The target is a bacterial methylated-DNA--[protein]-cysteine S-methyltransferase.

Target sequence: MNTQIHFGFFKSSLGLVAVAASARGVCSITLGDSAAALARDLGQRFREARLTRDDAKLRRELDAVAAFIDDPARGLDLPLDLVGTDFQRRVWRALREIPAGETLSYAEVARRIDAPKSFRAVAQACGANRIALAIPCHRVVRGDGGISGYRWGVDRKRVLLEREARS

Starting nanobody, numbered sequentially along the chain: QVQLVESGGGSVQAGGSLRLSCAASGYTISTGFVAWFRQAPGKGDERVAVILPRIGSTNYADSVKGRFTISQDNAKNTVYLQMNSLKPEDTALYYCASPGPRSGGRGKRNWGQGTQVTVSS

All structures and effects here come from comparing computed models, and none has been measured.

According to the prediction, the T28D mutant binds the target better than the starting design, and it becomes the current lead. Neither threonine nor aspartate at this CDR1 position touches the target steadily, so the contacts do not explain the gain.

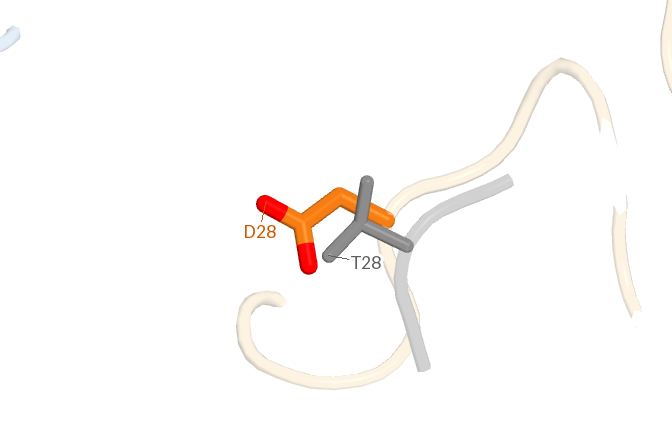
T28D, with no target residue near enough to draw; close-ups show the old side chain in gray, the new in orange and target residues in blue. These views use one predicted model apiece and draw its polar contacts as dashes; some don't hold up in repeat predictions, and the text doesn't count them.

T31R, when placed in the current lead, shifts predicted binding favorably and is kept. Like the threonine, this CDR1 arginine hydrogen-bonds through its backbone to target Thr103. Its longer, positive side chain also rests against target Leu104 and forms a salt bridge with Glu108, which probably outweighs the nearby like charge of Arg112. Elsewhere, binder Arg54 gains a backbone bond to target Gly146, while binder Val50 loses contact with target Ala165.

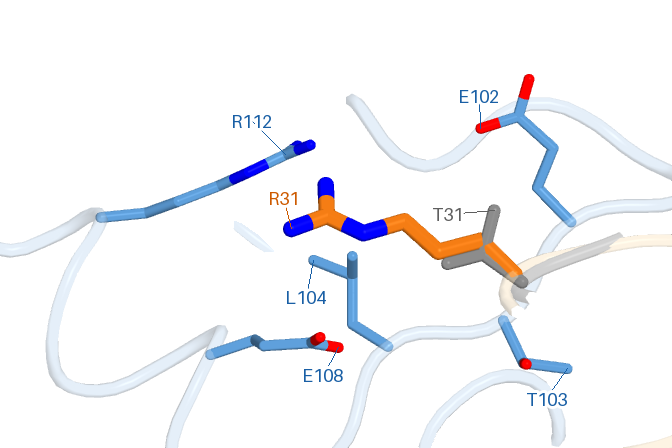
T31R with target Glu102, Thr103, Leu104, Glu108 and Arg112.

The R31Q+R106H mutant is set against the current lead, and its predicted binding is inferior, so both swaps are dropped. Binder Gln31 still bonds to target Thr103, but gives up the Leu104 packing and offers Glu108 only a neutral hydrogen bond. In CDR3, His106 trades a salt bridge with target Asp71 for packing and hydrogen bonds at Ala73 and Arg74. Either lost charge pair could be responsible.

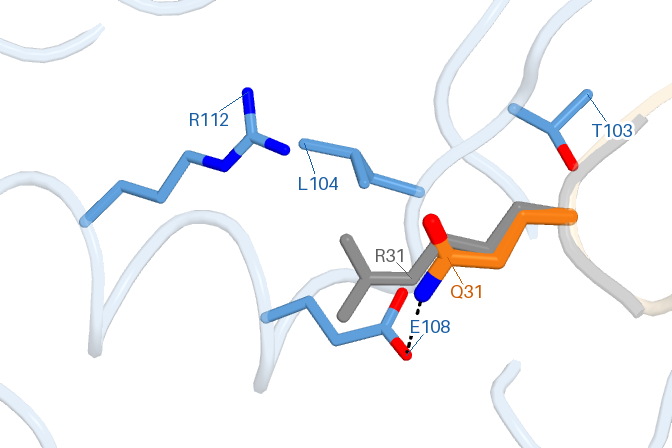
R31Q with target Thr103, Leu104, Glu108 and Arg112.

According to the prediction, F33D binds far worse than the current lead and is set aside. Phe33, in CDR1, lies against target Gly101 and Ala165 and makes a backbone bond to Gly101. With aspartate, the model finds no reliable binding position. A short, charged side chain is probably a poor cover for these small, nonpolar residues.

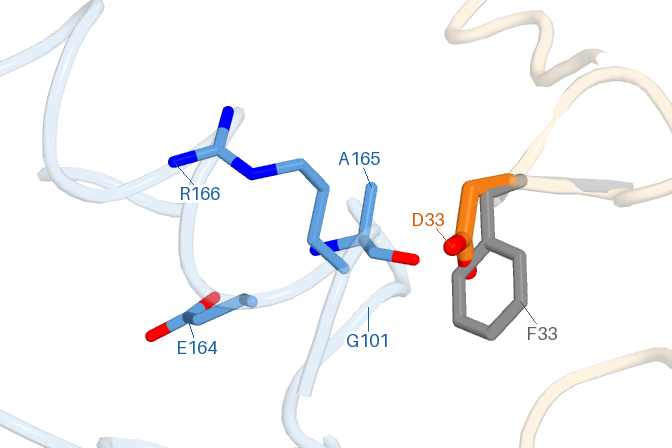
F33D, laid onto the earlier design's pose, with target Gly101, Glu164, Ala165 and Arg166.

G56R+R109K, placed in the current lead, moves predicted binding in a favorable direction, and both swaps carry forward. In CDR2, Arg56 grazes target Asp144 and Gly145, where glycine had no steady contact. At the end of CDR3, Lys109 keeps the arginine's hydrogen bond to the backbone of target Ser167, but loses the packing there and the bond to Arg166. Binder Val50 regains target Ala165, and framework Arg47 no longer sits close to the like charge of target Arg166. Neither swap can be credited alone.

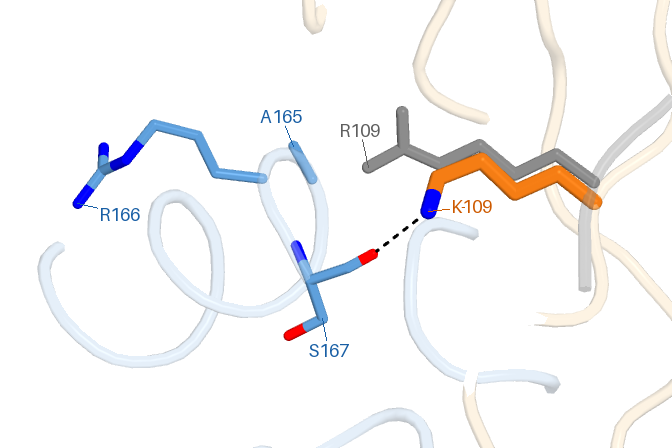
R109K with target Ala165, Arg166 and Ser167.

Set against the current lead, F33Y+G100D+R102K has superior predicted binding and takes its place. Tyr33 preserves the ring and its contacts with target Gly101 and Ala165. In CDR3, Asp100 only brushes the target, much as glycine did. Lys102 abandons the arginine's salt bridge with target Asp77 and its contacts with Arg96, Glu97 and Pro99. Binder Arg106 now pairs with target Asp77 and bonds to the backbones of Arg74 and Ala100. This rearrangement may underlie the gain, though no swap is isolated.

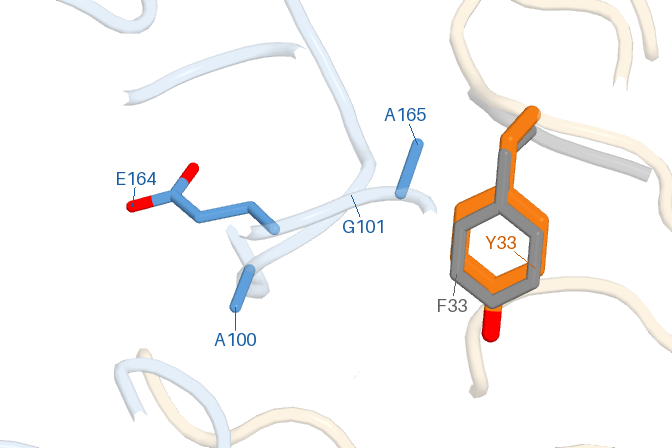
F33Y with target Ala100, Gly101, Glu164 and Ala165.

The model has G104R binding better than the current lead, so the swap is kept. This CDR3 position only skims target Arg96 and Glu97, and the arginine adds just a light touch on Pro99. However, neighboring binder Gly105 gains a backbone-to-backbone hydrogen bond with target Glu97, suggesting that the benefit comes from how the loop settles.

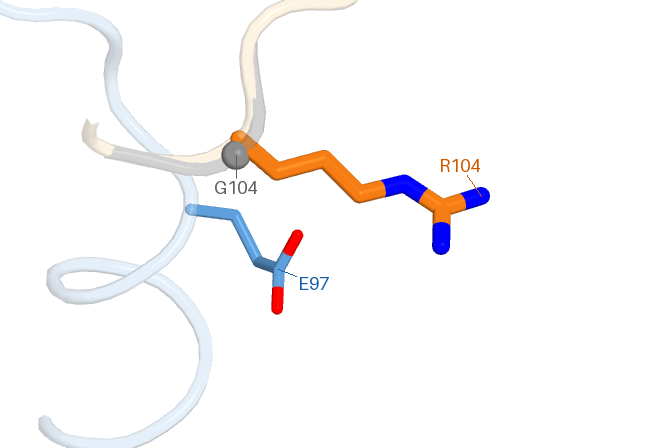
G104R with target Glu97.

P101L, introduced into the current lead, shifts predicted binding unfavorably and is dropped. Either residue at this CDR3 position makes only glancing contact with target Pro99 and Glu102. With leucine, though, binder Tyr27 and Pro99 both stop packing against target Glu102. The rigid proline may hold these residues in position.

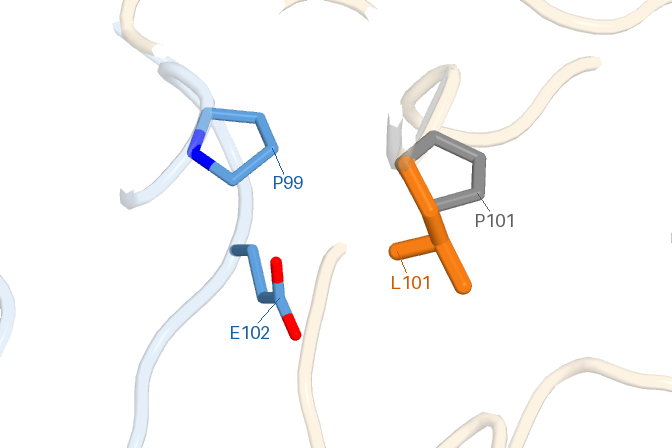
P101L with target Pro99 and Glu102.

R106G is compared with the current lead, and its predicted binding is far inferior, so the arginine stays. Glycine loses the salt bridge to target Asp77 and the bonds to the backbones of Arg74 and Ala100. The flanking binder residues let go too: Gly105 of target Glu97 and Arg139, and Gly107 of target Ala73. Arg106 appears to anchor this whole stretch of CDR3.

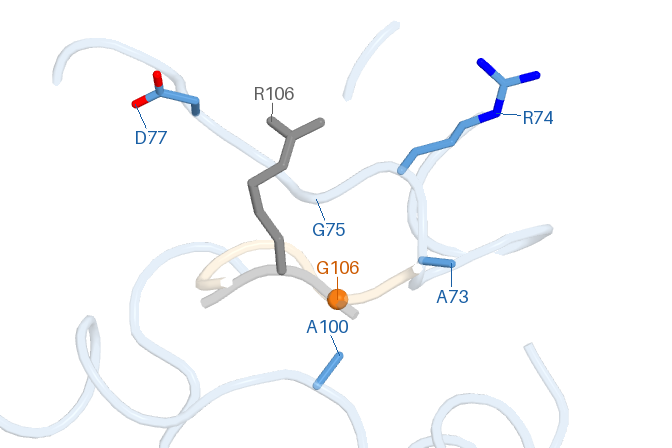
R106G with target Ala73, Arg74, Gly75, Asp77 and Ala100.

According to the prediction, Y33E binds far worse than the current lead and is not kept. Glutamate retains the backbone bond to target Gly101 and still lies against Gly101 and Ala165, while binder Arg31 replaces Tyr27 against target Glu102. The contacts alone hardly account for so large a drop. As with aspartate, the likely cost is a negative charge where a ring covered a nonpolar patch.

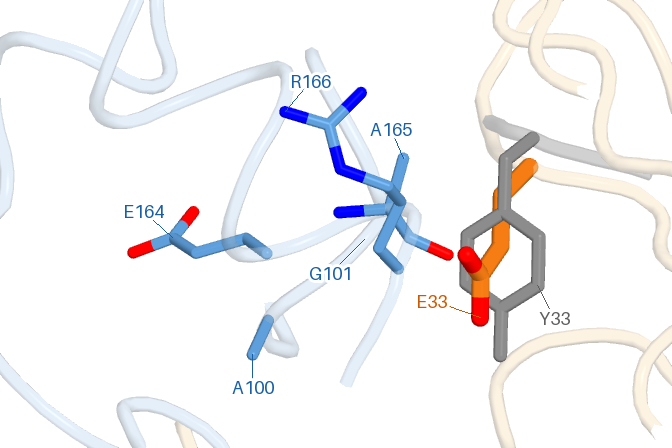
Y33E with target Ala100, Gly101, Glu164, Ala165 and Arg166.

G107P, when placed in the current lead, shifts predicted binding sharply for the worse and is discarded. Gly107, in CDR3, makes a backbone hydrogen bond with target Ala73. Proline packs against Ala73 and Ala100 but loses that bond, plausibly because it lacks an amide hydrogen and restricts the backbone. Binder Tyr27, Val50 and Pro99 also lose packing contacts.

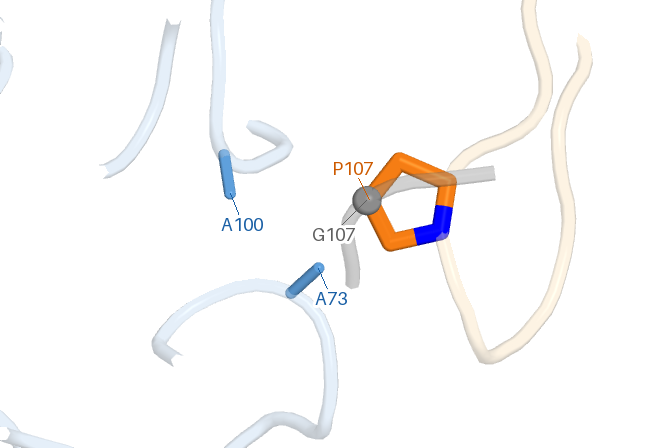
G107P with target Ala73 and Ala100.

R56Q is set against the current lead, and its predicted binding is essentially indistinguishable, so the lead stands. In the lead, binder Arg56 hydrogen-bonds to the backbone of target Gly145, whereas glutamine just grazes target Arg158. That bond and the positive charge seem to matter little.

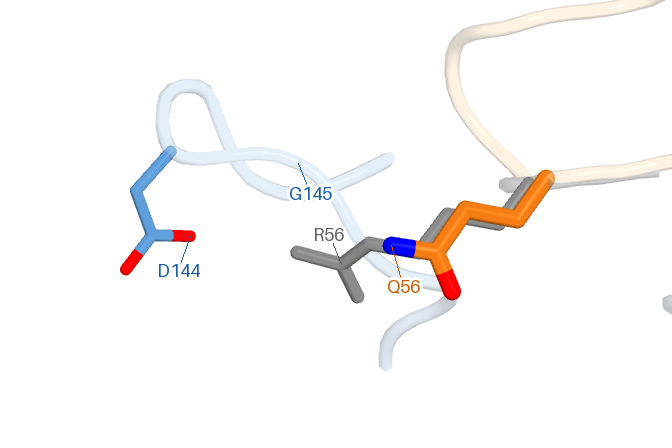
R56Q with target Asp144 and Gly145.

The prediction has P99A binding worse than the current lead, so the proline stays. Binder Pro99, early in CDR3, rests on target Gly101 and Glu102. The smaller alanine reaches only Gly101, and probably gives up some loop stiffness as well.

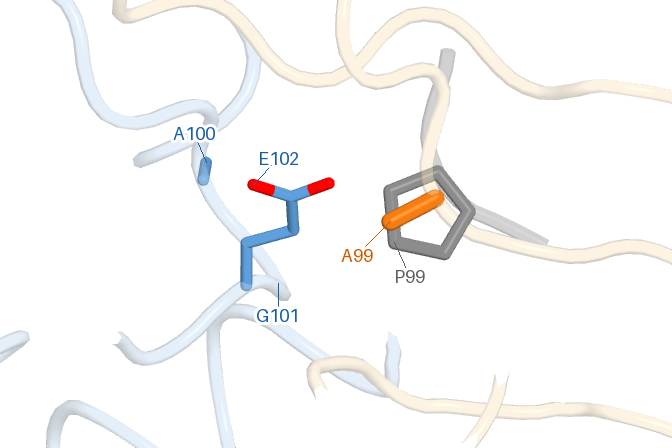
P99A with target Ala100, Gly101 and Glu102.

I55Y, placed in the current lead, causes a large unfavorable shift in predicted binding and is dropped. Ile55, in CDR2, nestles against target Ile147 and Leu161, and its backbone bonds to Arg158. Tyrosine keeps Ile147 but loses Leu161 and that bond, leaning on Arg158 and Glu162 instead. Binder Arg54 also loses its bond to the backbone of target Thr103. The ring seems too bulky for this hydrophobic site.

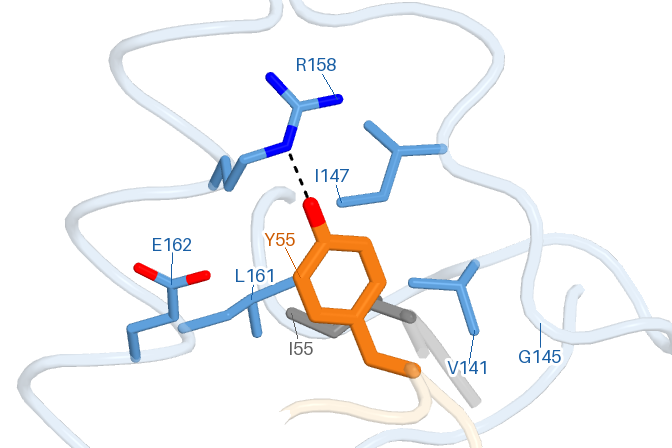
I55Y with target Val141, Gly145, Ile147, Arg158, Leu161 and Glu162.

Set against the current lead, Y33P+G107I shows far inferior predicted binding, and neither swap is kept. The model cannot place this mutant reliably on the target. The pair removes the aromatic cover over target Gly101 and Ala165 and adds a branched side chain where binder Gly107 meets target Ala73. Either could be enough to unseat it.

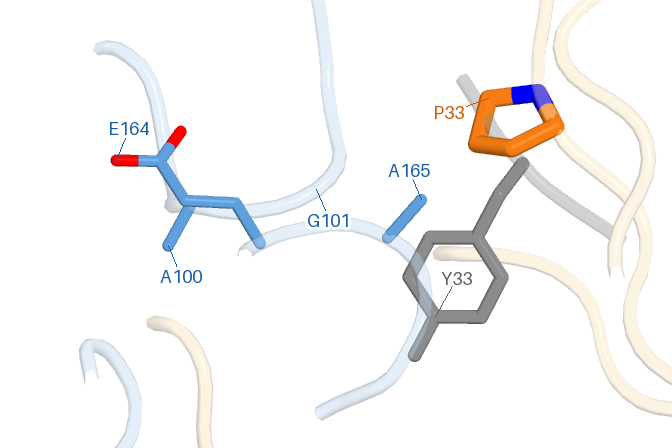
Y33P with target Ala100, Gly101, Glu164 and Ala165.

The best design overall carries T28D+T31R+F33Y+G56R+G100D+R102K+G104R+R109K. It is predicted to bind far better than the start, with a confidently modelled interface.

Final sequence: QVQLVESGGGSVQAGGSLRLSCAASGYDISRGYVAWFRQAPGKGDERVAVILPRIRSTNYADSVKGRFTISQDNAKNTVYLQMNSLKPEDTALYYCASPDPKSRGRGKKNWGQGTQVTVSS

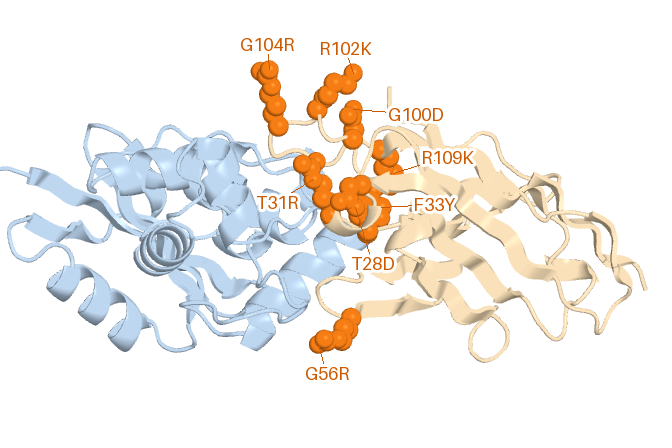
The final complex, with the target pale blue, the binder pale orange and side chains that differ from the start as orange spheres.

The predictions favor a binder with an aromatic ring at 33 over target Gly101 and Ala165, and a compact hydrophobe such as Ile55 against target Ile147 and Leu161. They favor arginine at 31, beside target Thr103 and Glu108, although its salt bridge is absent from the final model, where the untested binder Arg54 pairs with Glu108.

In CDR3, they favor prolines at 99 and 101, arginine at 104, Arg106 reaching target Asp77, and Gly107 lying against target Ala73. Position 56 accepts arginine or glutamine. The swaps predicted to cost most, and so the ones to avoid, are an acid at 33, a bulky ring at 55, loss of the side chain at 106 and proline at 107.